One lysine stands among tyrosines and phenylalanines on the face this binder covers, a lone positive charge in a largely aromatic strand surface. The target is an RHS repeat domain-containing protein from Pasteurellaceae, and the binder is a 93-residue minibinder.

Target sequence: MAAVIDPQGNKTAYQYRADGLLTVKTNAQGHRFQYHYDPAGRLVGLTNENHAAYRFVYDESDRVIWEKGFDDKLTQYEYDENGQLSKQTEYGISETISPPQPSIRETA

Starting binder sequence: SALALQNLFQIKANLLLRGANPDSAKKLFNYLLKEEEEISKKQKKKVKKIVKKLVKDAKKAKSKSKIAKELNKAAKKMQKIMGPSFSMYFTFQ

Co-folded model of the target and the binder:
Amino acid sequence: MAAVIDPQGNKTAYQYRADGLLTVKTNAQGHRFQYHYDPAGRLVGLTNENHAAYRFVYDESDRVIWEKGFDDKLTQYEYDENGQLSKQTEYGISETISPPQPSIRETA
Amino acid sequence: SALALQNLFQIKANLLLRGANPDSAKKLFNYLLKEEEEISKKQKKKVKKIVKKLVKDAKKAKSKSKIAKELNKAAKKMQKIMGPSFSMYFTFQ
């Protein structure tokens, strides 16, 4: 665990995984931000102080194909054969669209 | 507060080095930077400009080695803003 105290006495605390990835930030107001990773160490989510979730889904080439923000707005990303972003589609909250369930790889 | 920016930039670097689309990580980074108490408004403005250029250059990068190079350029600029206690270096494996 690490902490930073500013000149006004405000403390911010940080918690890390054994591999050094940030897992929790607690600001001076006690607000917690949680960071979630898959077994490969890719960021797959963030939970903010209001328990809203930010989510990412990756393809097999480690490119983000779906993103859902704190407001539950869903964005889909598509890539061309050169790996460059070719299309970005934003969906309305009232649309009933579910991203593919991410493949979870077991790691050693 | 150099630690605060290091933690945020580590998250951005994780996304970019793992192949995430540079634009998709920008919204989250800007949100986290806005919520950061340990970084002044003037510093946040400068950091946003550095990250905007990083995203632009990362889109052109054809390899993760080149992305690491762009991350290091951004880190040097951030060190000028945050002072010598900010120290980050990225390598590709």
């Amino acid at each position: 665990m690490a902490a930073v105290i500013d000149p006004q006495g405000n403390k911010t605390a940080y918690q890390y995984r054994a591999d050094g990835l940030l897992t929790v930030k607690t600001n001076a107001q006690g607000h917690r931000f949680q960071y979630h990773y898959d077994p490969a160490g890719r960021l797959v989510g963030l939970t903010n102080e209001n328990h809203a979730a930010y989510r990412f889904v990756y393809d097999e080439s480690d490119r983000v194909i779906w993103e859902k923000g704190f407001d539950d707005k869903l964005t889909q990303y598509e890539y061309d054969e050169n790996g460059q972003l070719s299309k970005q589609t934003e969906y309305g909250i009232s649309e009933t669209i579910s991203p593919p369930q991410p493949s979870i790889r077991e790691t050693a | 507060s150099a630690l605060a920016l290091q933690n945020l930039f580590q998250i951005k670097a994780n996304l970019l080095l793992r192949g995430a689309n540079p634009d998709s990580a920008k919204k989250l980074f800007n949100y986290l930077l806005k919520e950061e108490e340990e970084i002044s408004k003037k510093q946040k403005k400068k950091v946003k400009k550095i990250v905007k250029k990083l995203v632009k250059d990362a889109k052109k990068a054809k390899s993760k080695s080149k992305i690491a190079k762009e991350l290091n350029k951004a880190a040097k600029k951030m060190q000028k803003i945050m002072g010598p206690s900010f120290s980050m270096y990225f390598t590709f494996q």

That lysine is Lys25 of the target, and the binder's Glu36 forms a salt bridge with it. Around it, the binder's first two helices lie against target strands rich in tyrosine, including Tyr14, Tyr16, Tyr35, Tyr54 and Tyr77, while Gln10, Asn14 and Arg18 reach backbone groups in the target's loops. The structures and the binding effects described here are all computed; none has been measured.

Each mutant is compared with the parent, the best design so far.

### Asn7Gln

Asn7, on the binder's first helix, packs against target Tyr14 and Tyr16 and hydrogen-bonds to Tyr16. Can glutamine, with the same amide on a longer chain, do the same job?

The mutant is predicted to bind worse, so the parent stays. Gln7 only grazes Tyr14, Tyr16 and Leu22, and the hydrogen bond is gone. Nearby, Asn14 loses its hydrogen bonds to the backbone of Gly41 and Leu43. The extra length probably places the amide poorly for Tyr16.

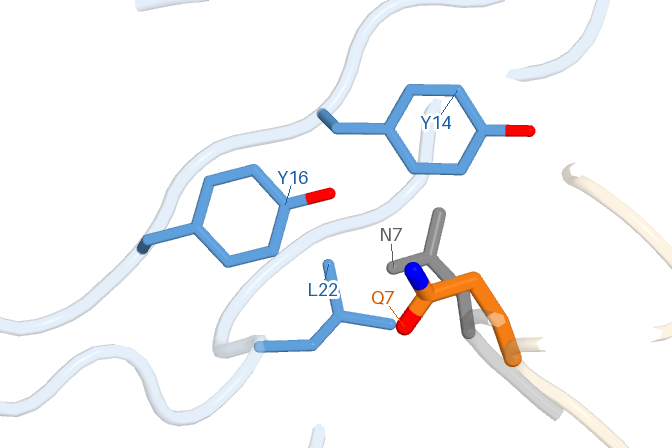
Asn7Gln near target Tyr14, Tyr16 and Leu22, with the old side chain in gray, the new one in orange and the target's residues in blue. Only one of the repeated predictions is pictured each time, with dashes for its possible hydrogen bonds; some don't hold up in repeat predictions, and the text doesn't count them.

### Glu37Arg

Glu37 sits in a binder loop, lightly touching target Thr12, Asn27, Ala28 and Gln29. What if its negative charge becomes a positive one?

Predicted binding is about the same, and the parent is kept. Arg37 gains a hydrogen bond to Gln29, but apparently that is worth little here. Gln29 is uncharged, so neither sign of charge has an obvious advantage beside it.

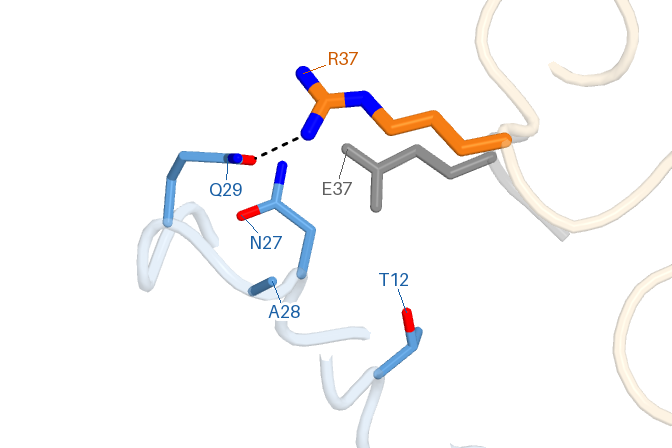
Glu37Arg near target Thr12, Asn27, Ala28 and Gln29.

### Ala4Trp and Asn21Tyr

Do larger aromatic side chains suit an aromatic surface? Ala4, on the first helix, skims target Tyr14; Asn21, in the loop before the second helix, packs on Tyr79. This mutant changes both.

The pair is expected to be a weaker binder, and neither mutation is carried forward. Trp4 still only skims Tyr14, while Tyr21 has just light contact with Val64 and Tyr79. The added bulk seems to buy no firmer contact, though the two effects can't be separated.

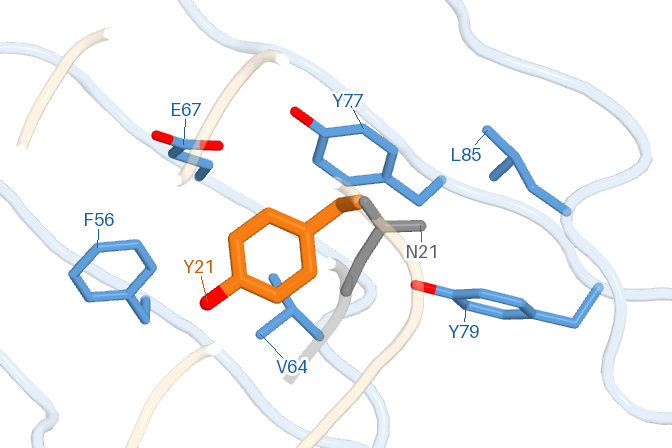
Asn21Tyr near target Phe56, Val64, Glu67, Tyr77, Tyr79 and Leu85.

### Ala20Phe and Ser24Val

Ala20 lightly touches target Tyr58, Asp62 and Val64 from its loop, and Ser24, on the second helix, packs on Tyr77. Would the site welcome two more hydrophobic side chains?

The double mutant is predicted to impair binding, leaving the parent in place. The model doesn't position either new side chain reliably, so contacts can't explain the loss. One possibility is that phenylalanine is simply too large where alanine fitted.

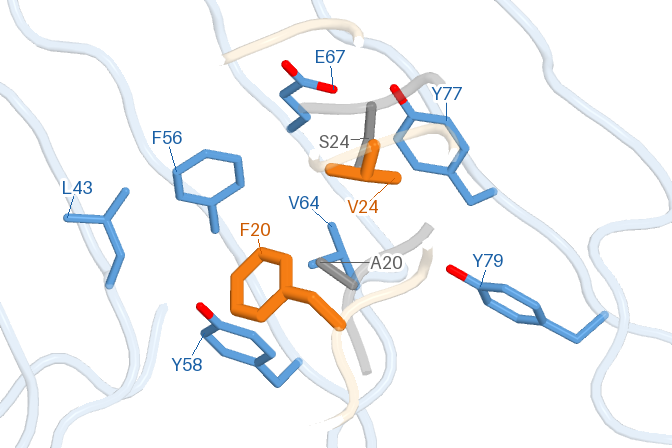
Ser24Val and Ala20Phe near target Leu43, Phe56, Tyr58, Val64, Glu67, Tyr77 and Tyr79.

### Leu15His, Arg18His and Glu37Thr

Leu15 packs on target Leu43. Arg18 packs on Arg42 and hydrogen-bonds to the backbone of Ala40, while Glu37 makes only light contacts. How much is lost when all three change together?

Very little: predicted binding is roughly level with the parent, which is retained. His15 packs on Phe56 instead, and His18 still covers Arg42 without the hydrogen bond to Ala40. Thr37 brushes Thr12. Histidine's ring may preserve enough packing at 15 and 18 to offset what is lost.

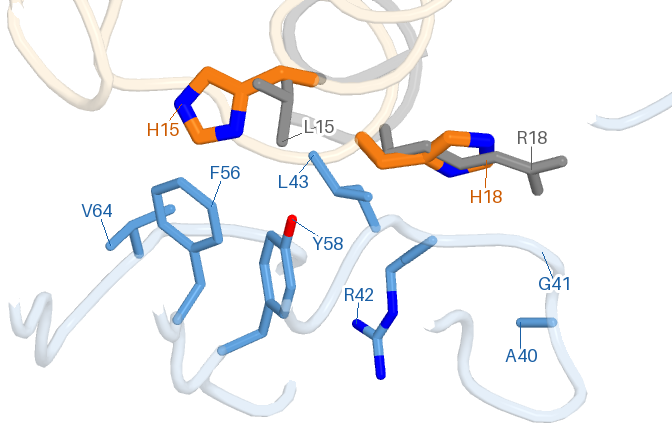
Arg18His and Leu15His near target Ala40, Gly41, Arg42, Leu43, Phe56, Tyr58 and Val64.

### Ala4Tyr and Leu28Val

Leu28, on the second helix, packs into a greasy patch formed by target Leu46, Tyr54, Phe56 and Phe70. Can the shorter valine fill that space while tyrosine replaces Ala4 beside Tyr14?

This mutant is expected to be a much weaker binder, and the parent stands. Neither new side chain has a dependable modelled position. Valine's smaller hydrophobic surface is a plausible part of the problem, but Ala4Tyr may share the blame.

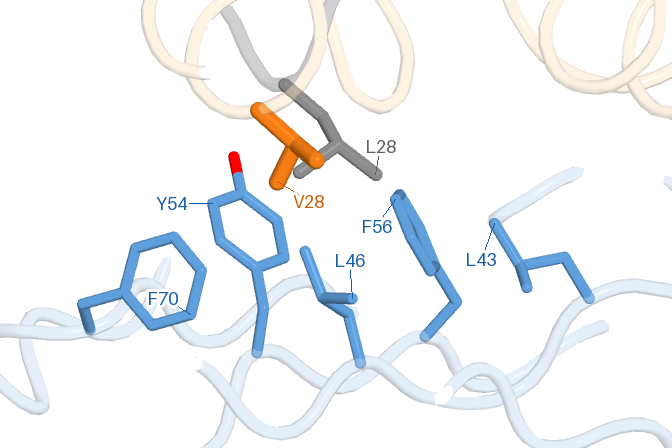
Leu28Val, laid onto the earlier design's pose, near target Leu43, Leu46, Tyr54, Phe56 and Phe70.

### Ile11His, Leu32Phe and Lys62Ala

Ile11 packs on target Tyr35 and Leu32 on Leu46, while Lys62 has no steady contact with the target. What follows from changing all three?

Binding is predicted to weaken, so none of the mutations is kept. The placement of the new side chains is too uncertain to interpret. Swapping greasy isoleucine for polar histidine beside Tyr35 is one likely cost, but the trio can't show which change matters.

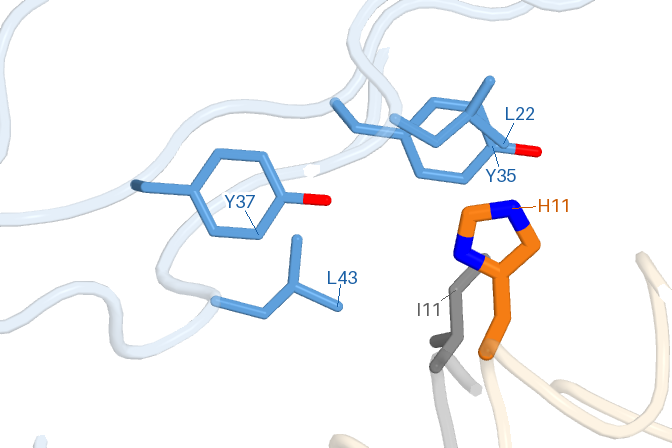
Ile11His near target Leu22, Tyr35, Tyr37 and Leu43.

### Ala20Gly and Glu36Asp

Glu36 holds the salt bridge to target Lys25, and Ala20 skims Tyr58, Asp62 and Val64. Does the site tolerate trimming both, to aspartate and glycine?

The mutant is predicted to bind better and becomes the new parent, with Gly20 and Asp36 carried forward. Asp36 keeps the salt bridge, Gly20 keeps the same light contacts, and Glu38 now packs on Thr12. Aspartate retains the negative charge that suits Lys25, but the contacts barely explain the gain, which belongs to the pair.

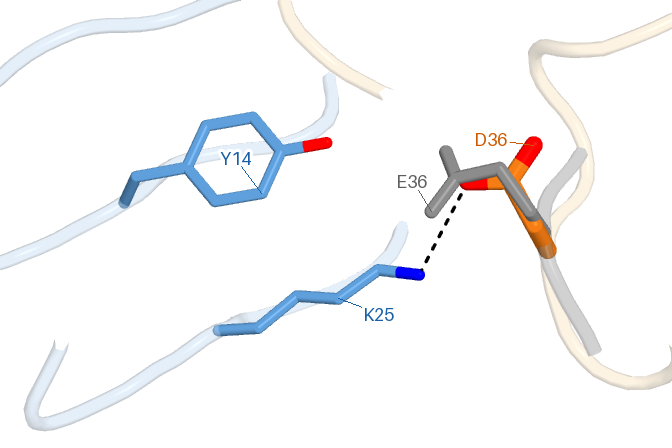
Glu36Asp near target Tyr14 and Lys25.

### Asn7Asp, Asn21Gln and Tyr89Asn

Asn7 still bridges target Tyr14 and Tyr16, and Asn21 now hydrogen-bonds to Tyr79. Tyr89 has no steady contact. What does a negative charge at position 7 do, alongside the two other swaps?

Predicted binding is far worse, and the parent is unchanged. None of the three new side chains is placed with confidence. Aspartate lacks asparagine's amide and adds a charge, which may suit the tyrosines poorly; the other mutations leave that unproven.

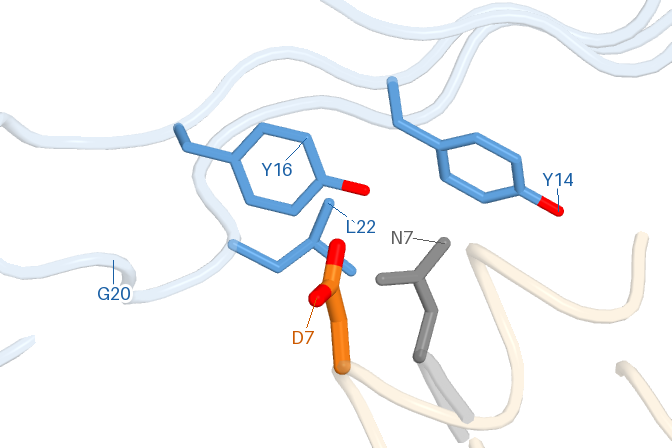
Asn7Asp, laid onto the earlier design's pose, near target Tyr14, Tyr16, Gly20 and Leu22.

### Ala4Leu and Tyr31Arg

Tyr31, on the second helix, hydrogen-bonds to target Asn48 and Glu49 and packs on Phe70. With acidic Glu49 so close, might arginine do better, paired with leucine at position 4?

The double mutant is expected to be a far weaker binder, so the parent remains. Its new side chains have no trustworthy position. Arginine's charge could attract Glu49, but it lacks the aromatic ring that tyrosine offers Phe70. Ala4Leu may also contribute.

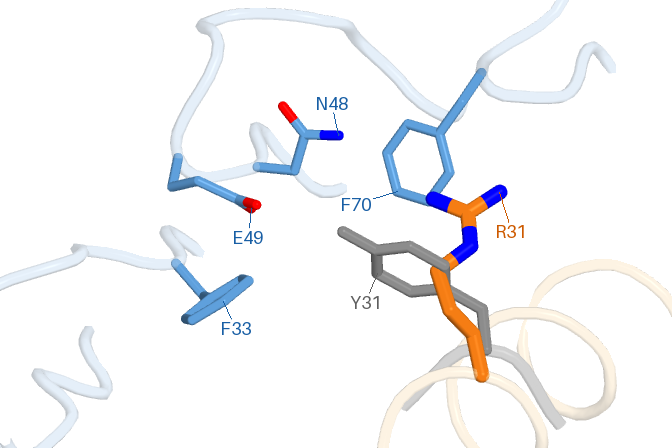
Tyr31Arg, laid onto the earlier design's pose, near target Phe33, Asn48, Glu49 and Phe70.

### Asn21Gln

Here Asn21, which hydrogen-bonds to target Tyr79, changes to glutamine on its own. Does the longer side chain help?

It is predicted to improve binding, and Gln21 joins the parent. The hydrogen bond to Tyr79 survives, and Gln21 also packs on Tyr77 and Tyr79. The backbone of Gly19 gains a hydrogen bond with that of Val64. Greater length with the same amide is a reasonable explanation. It also makes Asn21Gln an unlikely culprit in the earlier triple mutant.

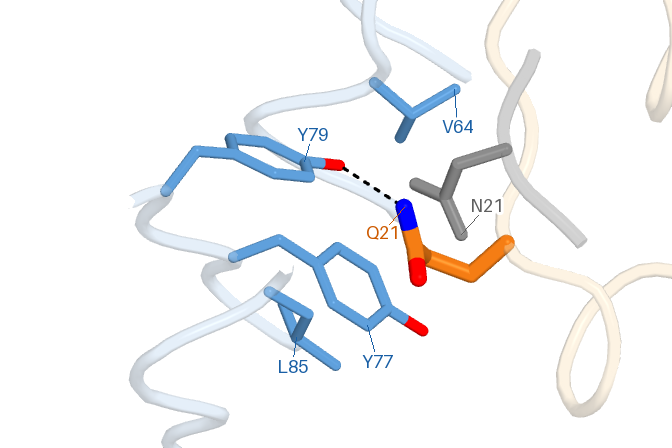
Asn21Gln near target Val64, Tyr77, Tyr79 and Leu85.

### Lys12Phe, Leu28Ile and Ala58Val

Leu28 now packs on target Tyr54, Phe56 and Phe70. Lys12 and Ala58 have no steady target contact. Can isoleucine serve in the greasy patch while two residues away from the interface become more hydrophobic?

This mutant is predicted to strengthen binding by a large margin, and all three mutations enter the parent. Ile28 keeps Tyr54 and Phe56 but not Phe70; Phe12 and Val58 still touch nothing steadily. Elsewhere, Glu35 packs on Phe33. Isoleucine is as greasy as leucine, which fits the patch, but the contacts don't account for so large a gain or divide the credit.

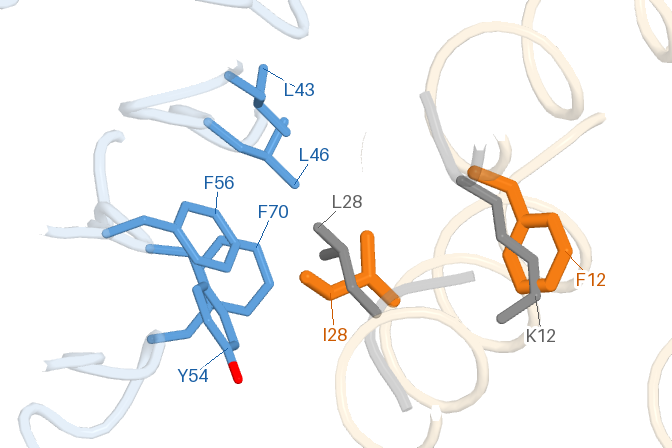
Leu28Ile and Lys12Phe near target Leu43, Leu46, Tyr54, Phe56 and Phe70.

### Leu32His

Leu32 lightly touches target Phe33, Tyr35 and Leu46. Would histidine, able to hydrogen-bond, make more of this spot?

Despite new contacts, binding is predicted to weaken, and the parent keeps Leu32. His32 packs on Tyr35 and hydrogen-bonds to it, while Ile28 gains contact with Leu46. Placing a more polar side chain among greasy neighbors may cost more than the hydrogen bond returns.

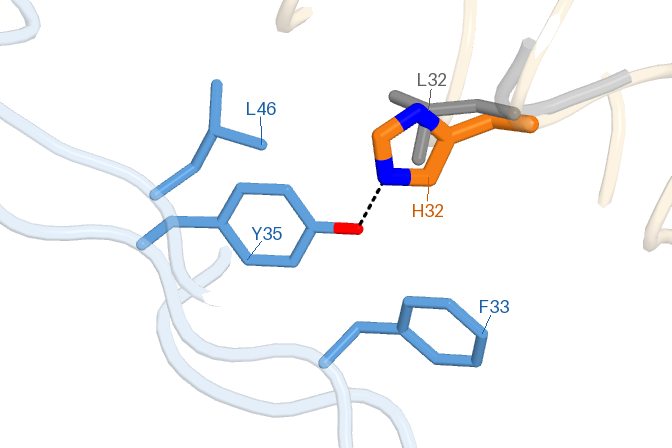
Leu32His near target Phe33, Tyr35 and Leu46.

### Ser1Leu and Asn7Tyr

Asn7 packs on target Tyr14, Tyr16 and Leu22 and hydrogen-bonds to Tyr16; Ser1 only grazes Val4. Could a tyrosine at position 7 gain more from its aromatic surroundings?

The mutant is expected to bind far worse, so the parent is retained. Tyr7 packs on Tyr14, Leu22, Lys25 and Tyr35 and hydrogen-bonds to Lys25, but the bond to Tyr16 disappears. Gln10 also loses its hydrogen bond to the backbone of Leu22. The larger ring probably disturbs a well-fitted spot, though Leu1 changed too.

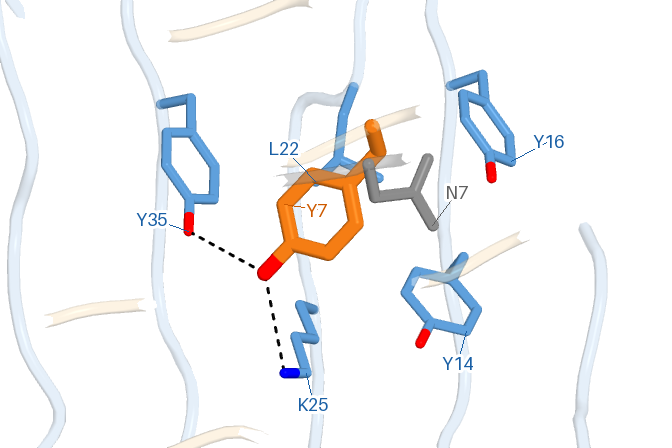
Asn7Tyr near target Tyr14, Tyr16, Leu22, Lys25 and Tyr35.

### Leu3Phe and Tyr31Lys

Leu3 packs on target Val4 and Tyr14. Tyr31 hydrogen-bonds to Asn48 and Glu49 and packs on Asn48 and Phe70. Can a wider ring at one end make up for lysine at the other?

Apparently not: predicted binding is far worse, and neither mutation is adopted. Phe3 spreads over Ala2, Val4, Tyr14 and Tyr16. Lys31 packs on Tyr54 and Phe70 but loses both hydrogen bonds, and Gln10 loses its own to the backbone of Gly20 and Leu22. The loss of tyrosine's hydrogen bonds is a likely factor, not an isolated one.

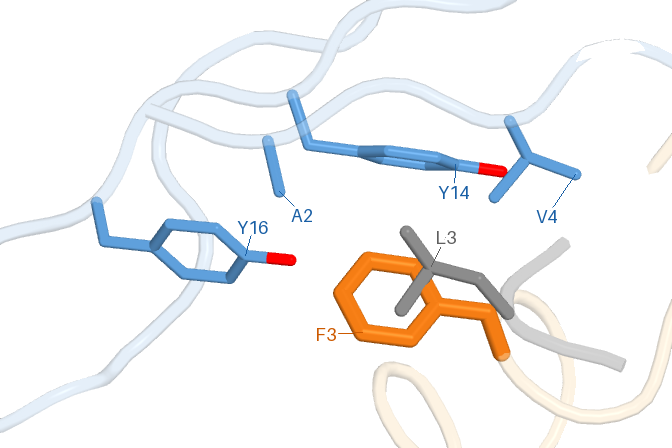
Leu3Phe near target Ala2, Val4, Tyr14 and Tyr16.

### Leu15Ala and Arg18Met

Leu15 packs on target Leu43 and Phe56, while Arg18 packs on Arg42 and hydrogen-bonds to the backbone of Ala40. What remains if one is cut short and the other loses its charge?

The pair is predicted to impair binding severely, and the parent stays as it is. Ala15 has no steady contact with the target. Met18 still packs on Arg42 but loses the hydrogen bond. Alanine is probably too small to reach the surface that leucine covered, although the shares of the two mutations are unknown.

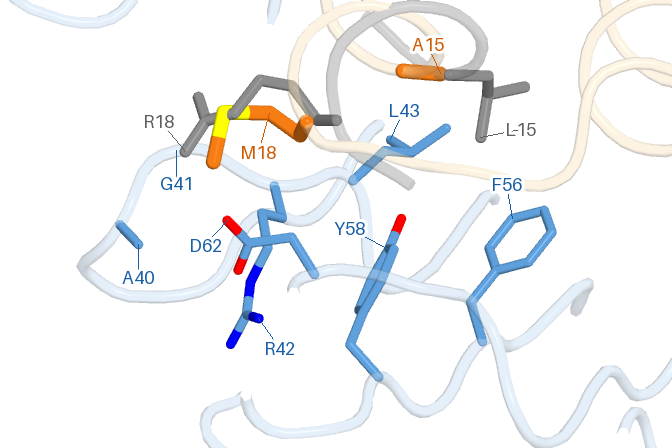
Arg18Met and Leu15Ala near target Ala40, Gly41, Arg42, Leu43, Phe56, Tyr58 and Asp62.

### The best design

The best predicted design is the parent that emerged with Lys12Phe, Leu28Ile and Ala58Val. It also carries Ala20Gly, Glu36Asp and Asn21Gln, and its predicted binding is far better than the starting design's.

Final binder sequence: SALALQNLFQIFANLLLRGGQPDSAKKIFNYLLKEDEEISKKQKKKVKKIVKKLVKDVKKAKSKSKIAKELNKAAKKMQKIMGPSFSMYFTFQ

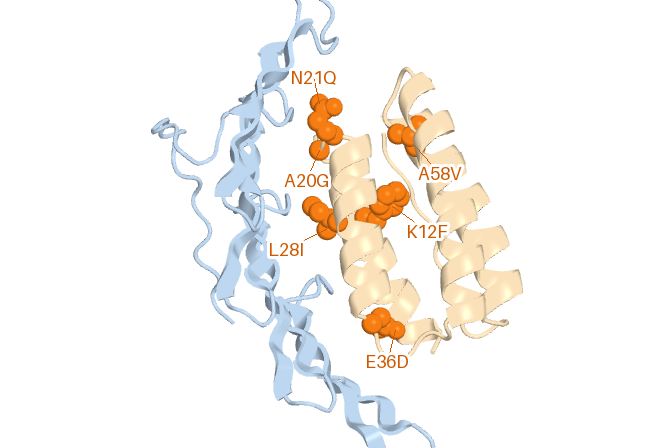
The whole final complex, with the target in pale blue, the binder in pale orange and the side chains that differ from the start as orange spheres.

### What this target wants from a binder

The predictions favor a compact amide at position 7 that hydrogen-bonds to target Tyr16. Glutamine alone is worse there, and aspartate and tyrosine fail in combinations. At position 21 they favor the longer glutamine, which reaches Tyr77 and Tyr79.

On the second helix, position 28 calls for a greasy side chain against Tyr54 and Phe56. Isoleucine belongs to a successful trio, valine to a failed pair. Leucine is preferred to histidine at 32. Tyrosine looks valuable at 31, where both positively charged replacements accompany large losses, never alone.

An acid at 36 answers Lys25, and aspartate keeps that salt bridge. Position 15 seems to need enough bulk to reach Leu43 or Phe56, while position 37 tolerates change. Larger side chains at position 4 appear only in weakened mutants, always with another mutation, so caution is wiser there than a firm rule. Above all, extra contacts or hydrogen bonds don't guarantee stronger predicted binding.